# Changing a minibinder against a bacterial excisionase

Target, a bacterial excisionase: MEDILYTVPEVSKLIKTNKTYVYELIKAGLLPVLKLGSYKIRKVSLEEFLSRYEGKDITNPRDIKDISKEEHHENNI

Starting minibinder, 76 residues: SDREAAGMISNLADYIEDSEPDAARALAAAVERGTRSALVSAIGTLSRSVIDKAFDFARSMDPRDAELFEELYRES

Predicted starting complex, target first:
Amino acid sequence: MEDILYTVPEVSKLIKTNKTYVYELIKAGLLPVLKLGSYKIRKVSLEEFLSRYEGKDITNPRDIKDISKEEHHENNI
Amino acid sequence: SDREAAGMISNLADYIEDSEPDAARALAAAVERGTRSALVSAIGTLSRSVIDKAFDFARSMDPRDAELFEELYRES
């Protein structure tokens, strides 16, 4: 049986960030959790999160921005 | 319960690890021992600034966590 839940340290490794940032995602309400003692994240919730924020800059979870590709179509000759 | 307390402290230790590595190690060690007395003892070693961060974190995540941390802190 494959894992269906992750811990916060596991999520931080999977998305290549630090644990503090994952807690900020949880605090901002962007990443849903289960509370089973400590927080656990469903695999499907992590996948949905990644899909939902594709194309967004969520470096600051409280100030979400589009990645500026529409603003980068200015051509240099 | 002790599972709730250990879980809350585990989240706290993870959250503060970068800024407060010694405190995070003490809290994580207490979580691994798995007893309420270990959690209480570790909390008793924390500086005031770390205690303030812990309350702020717990309040921001879950009001029940803030109550639980306060209980443990009173026992330390």

The target site combined helical residues, including P9, K19, T20, Y23, E24, I26 and K27, with loop residues such as K35, S38 and Y39. Binder helix 1 lay across target Y23, helix 4 reached target I26 and K27, and binder D62 and D65 paired with target K35.

All structures and binding outcomes here were computed, not measured. Each mutant was made from, and compared with, the best design so far, called the reference.

## D14→Q, E17→W and M61→Y

Binder D14 and E17 formed salt bridges with target K19, while M61 rested against target I26, K27 and Y39. With all three replaced, predicted affinity fell sharply. No reliable complex emerged, so the effects of lost charge and added bulk could not be separated.

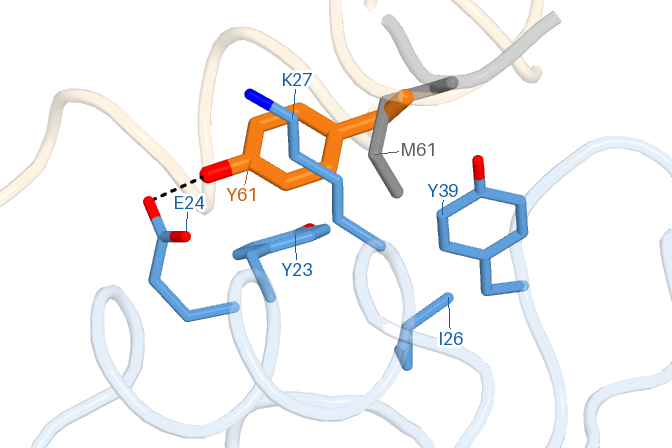
M61→Y near target Y23, I26, K27 and Y39, with the old side chain gray, the new one orange and the target blue. These views use one predicted model apiece and draw its polar contacts as dashes; some don't hold up in repeat predictions, and the text doesn't count them.

## D14→N

Besides its salt bridge, binder D14 touched target P9, K19 and Y23 and hydrogen-bonded to Y23. The asparagine mutant was predicted to bind better and became the reference. N14 kept everything but the salt bridge, and binder N11 gained a backbone hydrogen bond with target Y23. A neutral amide may be easier to bury here than a charge.

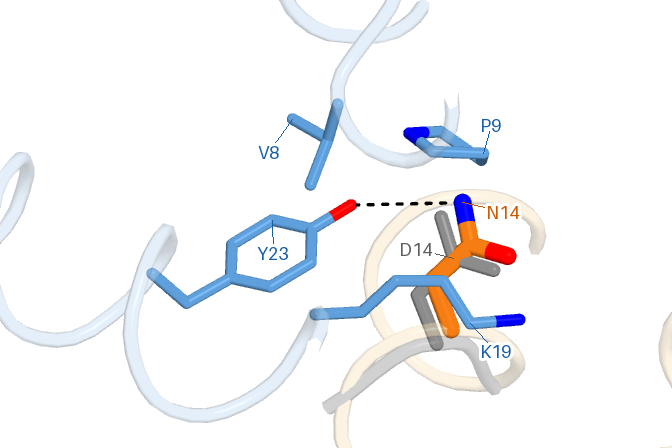
D14→N beside target P9, K19 and Y23.

## N11→G

On helix 1, binder N11 contacted target Y23, S38 and Y39, hydrogen-bonding to Y23 and the Y39 backbone. Computed binding went down steeply with glycine. The model could not place the binder reliably, probably because the side chain linking the target's helix and loop was gone.

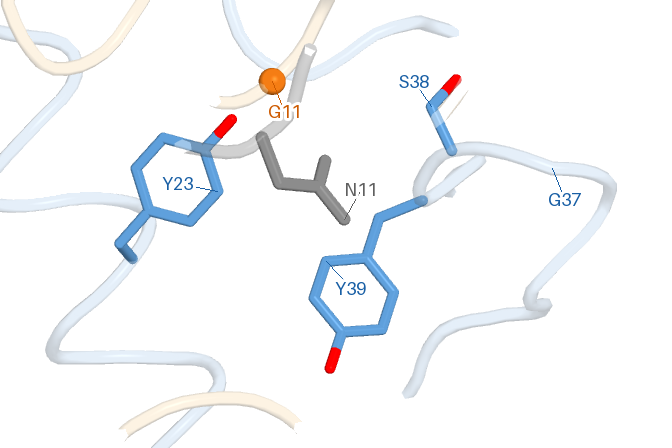
N11→G beside target Y23, S38 and Y39.

## N11→D, D18→E and E20→H

Binder N11 bridged target Y23 and Y39, whereas D18 only grazed target N18, and E20, in a binder loop, had no lasting contact. Predicted binding was improved, and all three changes entered the reference. D11 still hydrogen-bonded to target Y23 and the Y39 backbone, while the other two gained no contacts. A carboxylate may accept those bonds well, but no change could be credited alone.

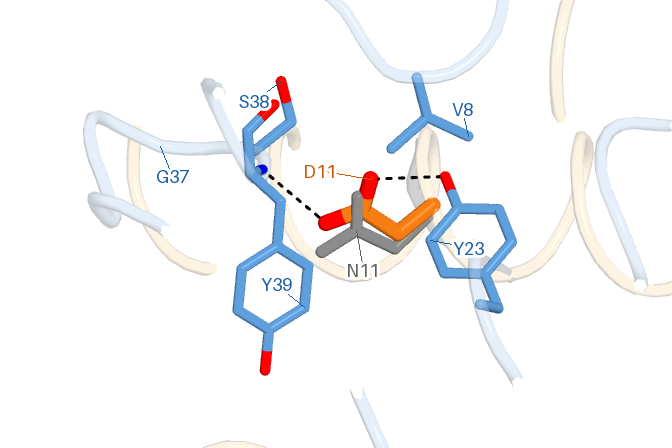
N11→D beside target Y23, S38 and Y39.

## R3→D, G7→T and S10→Y

Early in helix 1, binder R3, G7 and S10 skimmed the target loop at G37 and S38. This mutant was predicted to bind far worse. T7 and Y10 pressed against that loop and other contacts appeared, but binder N14 lost target P9. The larger side chains may have nudged the helix out of place.

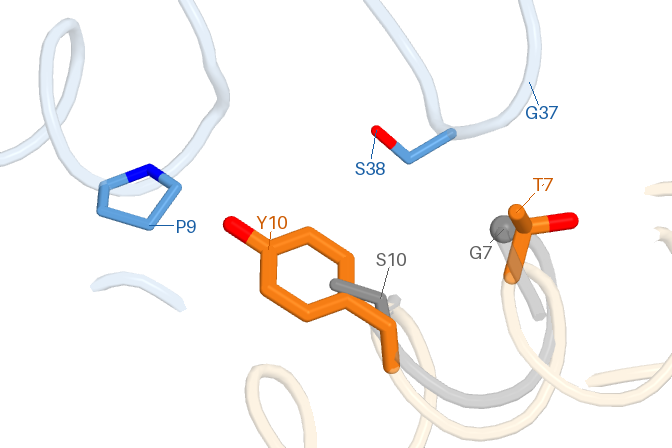
G7→T and S10→Y near target P9, G37 and S38.

## R3→Y, M8→Q and D11→S

Binder R3 and M8 lay at the edge of target G37, and D11 held target Y23 and Y39. Predicted affinity fell a long way, and no dependable structure resulted. Serine may be too short to make both of aspartate's hydrogen bonds, though the other changes could have contributed.

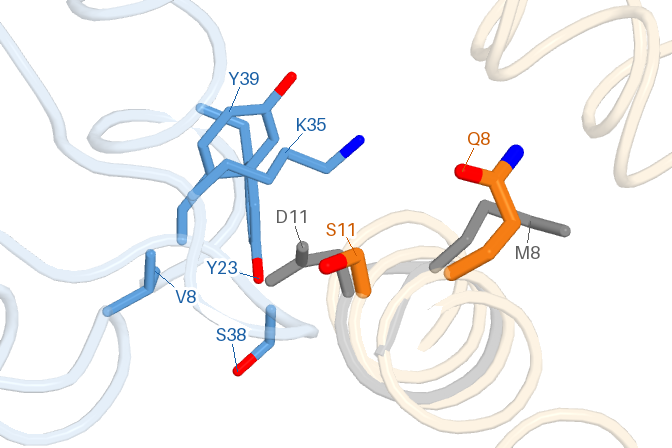
D11→S and M8→Q, overlaid on the reference pose, near target Y23, K35, S38 and Y39.

## G7→T, D11→I and N14→D

Binder G7 brushed the target loop, D11 bonded to target Y23 and Y39, and N14 touched target P9, K19 and Y23. Computed binding went down. The binder docked differently, with I11 against target Y23, K27 and Y39, and D14 taking over the bond to the Y39 backbone. This suggested that the spot attracts a short hydrogen-bond acceptor.

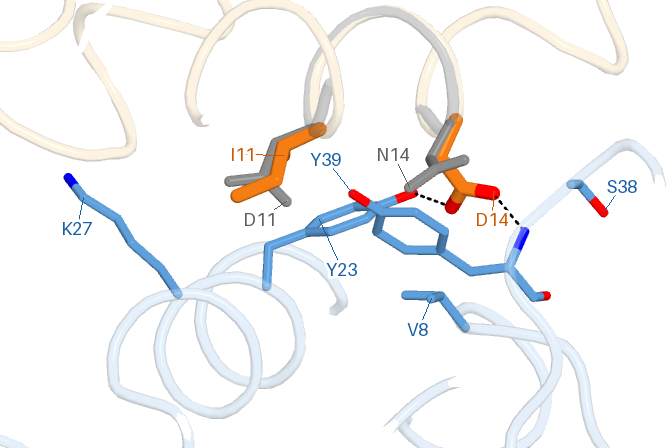
N14→D and D11→I near target Y23, K27 and Y39, with the old binder overlaid on the new pose.

## D11→T

Here binder D11, the partner of target Y23, S38 and Y39, was changed alone. Threonine was predicted to be very harmful and gave no trustworthy complex. Its branched shape and lone hydroxyl probably could not reproduce the geometry of aspartate or asparagine.

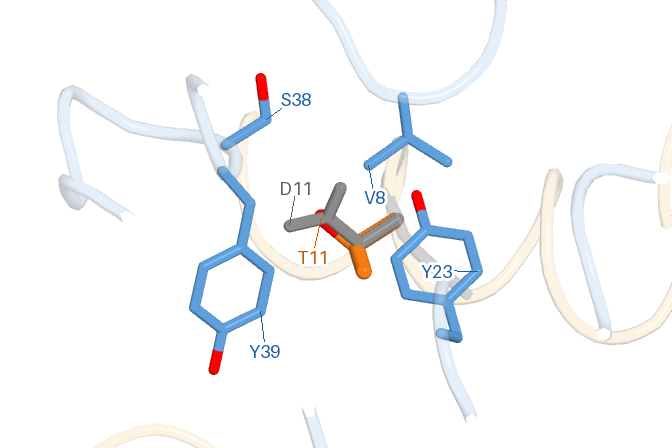
D11→T, overlaid on the reference pose, near target Y23, S38 and Y39.

## N14→I, Y15→K and D62→E

Binder N14 bonded to target Y23, Y15 engaged target T20, Y23 and E24, and the loop residue D62 paired with target K35. Predicted binding was greatly reduced, and the binder's position became uncertain. Losing an amide and an aromatic ring beside target Y23 was a plausible cause, but was not isolated.

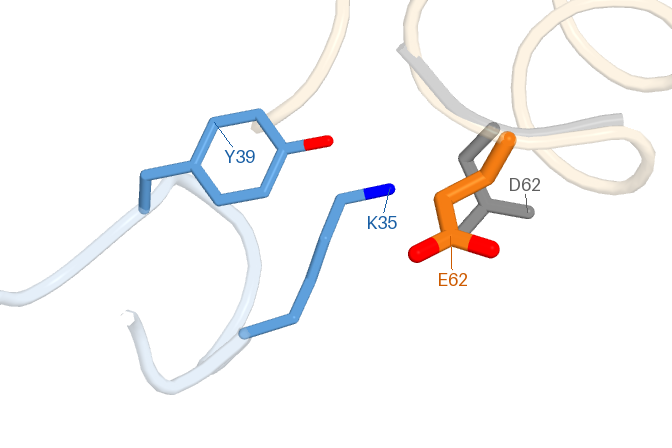
D62→E, overlaid on the reference pose, near target K35 and Y39.

## E17→I

Late in helix 1, binder E17 formed a salt bridge with target K19. Isoleucine sent computed binding far down, with no reliable arrangement to inspect. E17 had been that lysine's only remaining salt-bridge partner, so its charge likely mattered.

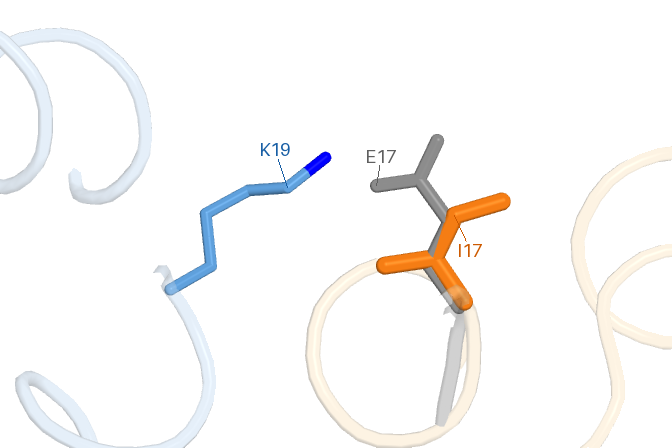
E17→I, overlaid on the reference pose, near target K19.

## F57→A

From helix 4, binder F57 leaned on target Y23. Predicted affinity fell heavily with alanine. A57 no longer reached the target, and binder M61 traded target I26 for Y23. New hydrogen bonds from binder Y15 and S60 to target K27 apparently could not make up for the missing ring.

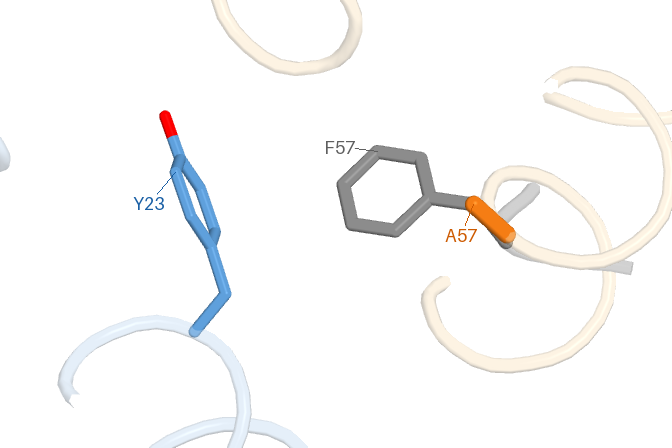
F57→A beside target Y23.

## N14→D, M61→V and D62→W

Binder N14 bonded to target Y23, M61 spanned target I26, K27 and Y39, and D62 paired with target K35. Together the changes were predicted to be very harmful. D14 regained the target K19 salt bridge but lost P9 and the Y23 hydrogen bond. V61 fell short of target Y39, and W62 lay against K35 and Y39 without a charge pair. Any of these losses might have contributed.

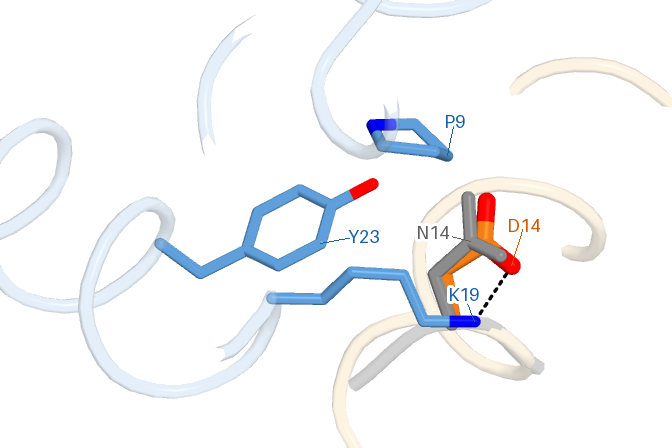
N14→D beside target P9, K19 and Y23.

## D11→V, S60→E and D65→W

Binder D11 bridged target Y23 and Y39, S60 touched target K27, and D65, on helix 5, paired with target K35. The mutant was predicted to bind much worse and could not be docked with confidence. Valine's side chain cannot hydrogen-bond and tryptophan cannot form a salt bridge, so two attachments may have failed at once.

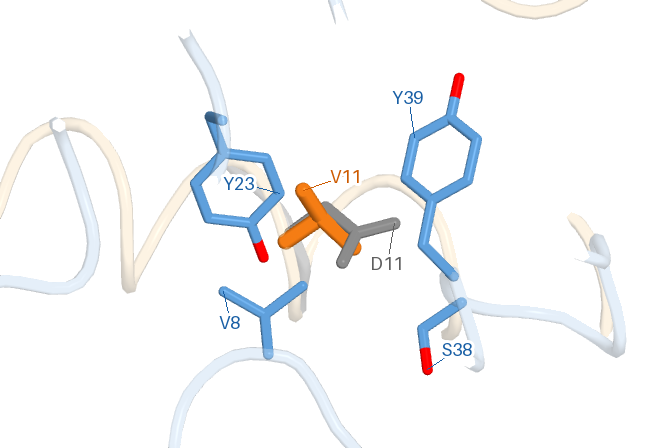
D11→V, overlaid on the reference pose, near target Y23, S38 and Y39.

## D2→N

Binder D2, at the start of helix 1, had no stable target contact. Predicted binding was essentially unchanged, and the reference stayed. N2 also remained off the interface, which probably explained the tolerance, although binder E18 now touched target N18.

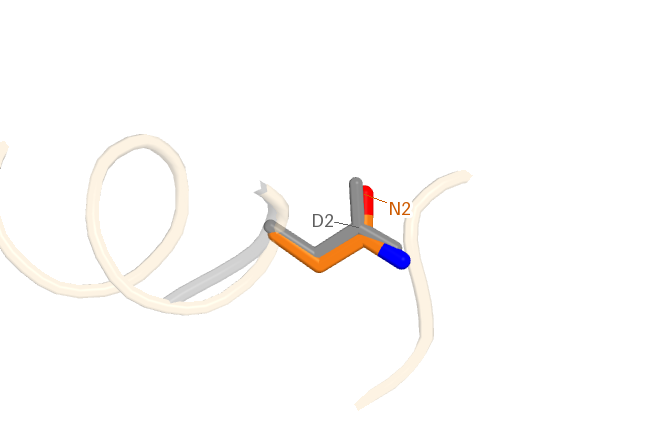
D2→N, with no target residue close enough to draw.

## M61→I

On helix 4, binder M61 stretched across target I26, K27 and Y39. Computed binding went down sharply with isoleucine. I61 kept target K27 and Y39 but lost I26, while binder Y15 gained a hydrogen bond to target K27. Methionine's long, flexible chain seemed to matter beyond its hydrophobicity.

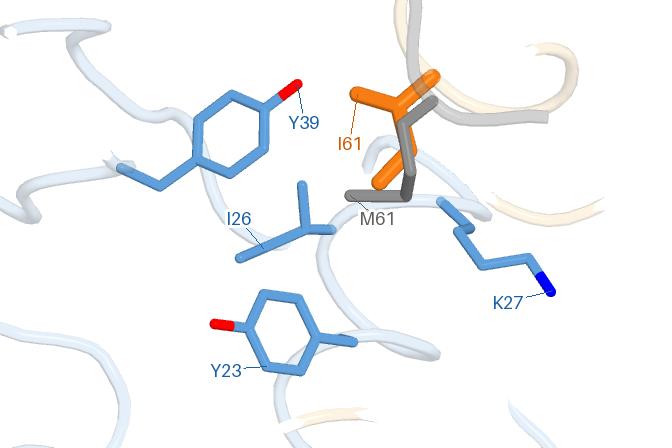
M61→I near target I26, K27 and Y39.

## A6→V, S37→R and S49→R

Binder A6, S37 and S49, on helices 1, 3 and 4, made no persistent contact with the target. Predicted affinity rose, and this mutant became the reference. None of the new side chains joined the interface. Binder E18 settled against target N18, but it had done so with D2→N to no benefit, so the contacts did not explain the gain.

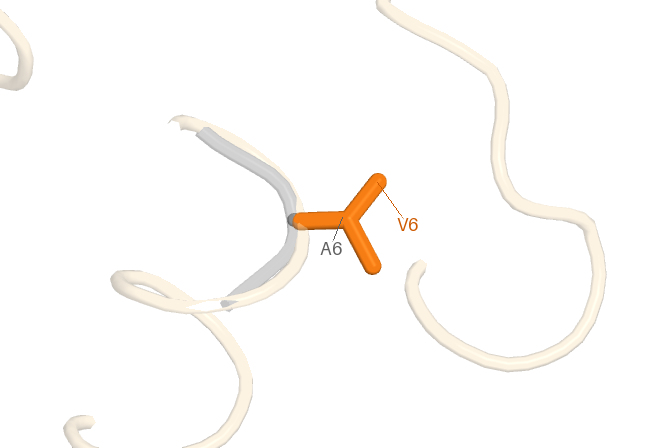
A6→V, with no target residue close enough to draw.

## D62→R

Binder D62 shared target K35 with D65. Reversing its charge was predicted to be harmless, though the change was not kept. R62 lay against K35 despite their like charges, and binder D11 gained a salt bridge to that lysine, which may have compensated.

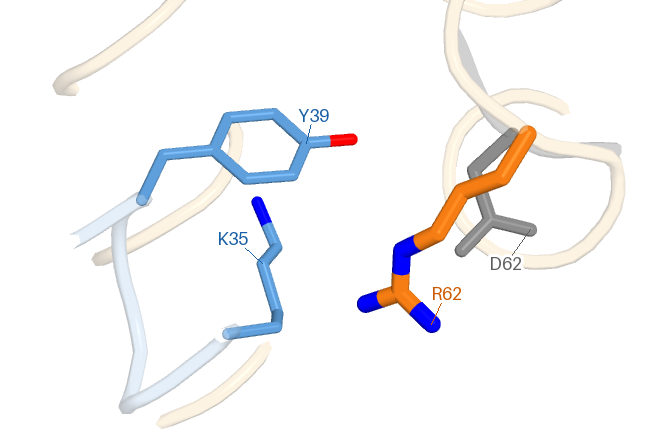
D62→R beside target K35 and Y39.

## S10→E

Binder S10 made only glancing contact with target Y23 and S38. Computed binding held about level, and the reference stood. E10 rested on target S38, while binder E18 lost target N18. This peripheral position appeared to accommodate glutamate without profiting from it.

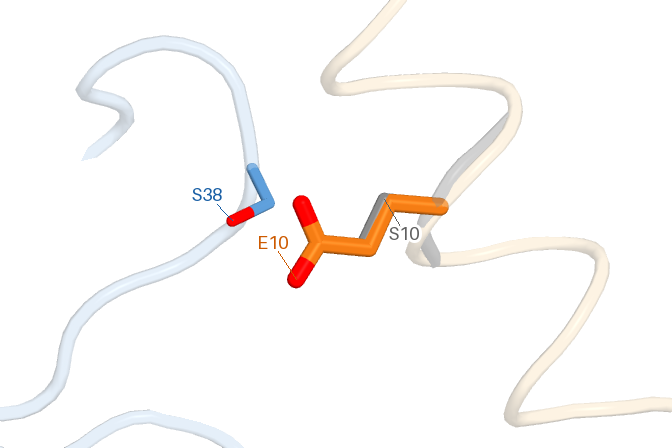
S10→E beside target S38.

## G7→Q, D11→E and E17→S

Binder G7 skimmed target G37 and S38, D11 bonded to target Y23 and Y39, and E17 paired with target K19. Predicted binding was severely reduced, with no convincing complex. Glutamate may be too long for position 11, though crowding at 7 or the lost charge at 17 could also account for it.

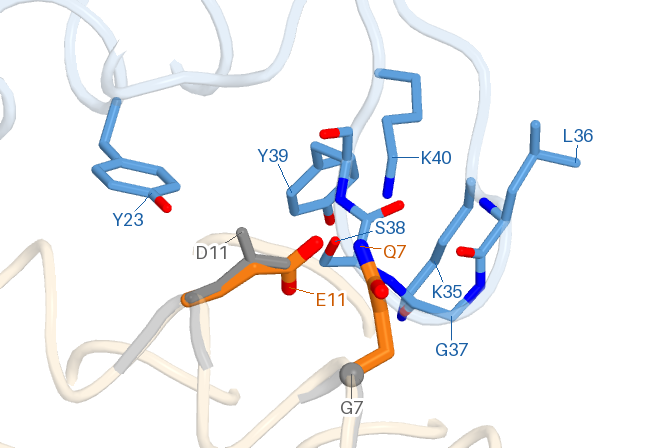
D11→E and G7→Q, overlaid on the reference pose, near target Y23, K35, G37, S38 and Y39.

## The final design and what the target wants

The best design carried A6→V, N11→D, D14→N, D18→E, E20→H, S37→R and S49→R. It was predicted to bind far better than the start, with a confidently modeled interface.

Final sequence: SDREAVGMISDLANYIEESHPDAARALAAAVERGTRRALVSAIGTLSRRVIDKAFDFARSMDPRDAELFEELYRES

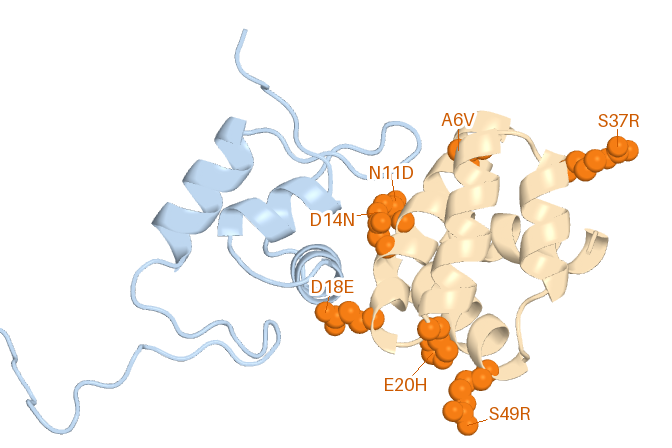
The final complex, with the target pale blue, the binder pale orange and the side chains that differ from the start as orange spheres.

The predictions favored a binder that surrounded target Y23. At binder position 11, aspartate or asparagine linked that tyrosine to the target Y39 backbone, and at 14, neutral asparagine did better than aspartate. The models also favored an acid at 17 for target K19, an aromatic ring at 57 for target Y23, and methionine at 61 to span target I26, K27 and Y39. Binder Y15, against target T20, Y23 and E24, and binder D65, paired with target K35, looked useful but were never changed alone. The acid at 62 was replaceable by arginine.

The predictions argued against glycine or threonine at binder position 11, isoleucine at 17 or 61, and alanine at 57. Every mutant that enlarged G7 or put serine, valine, isoleucine or glutamate at 11 also lost ground, though always alongside other changes.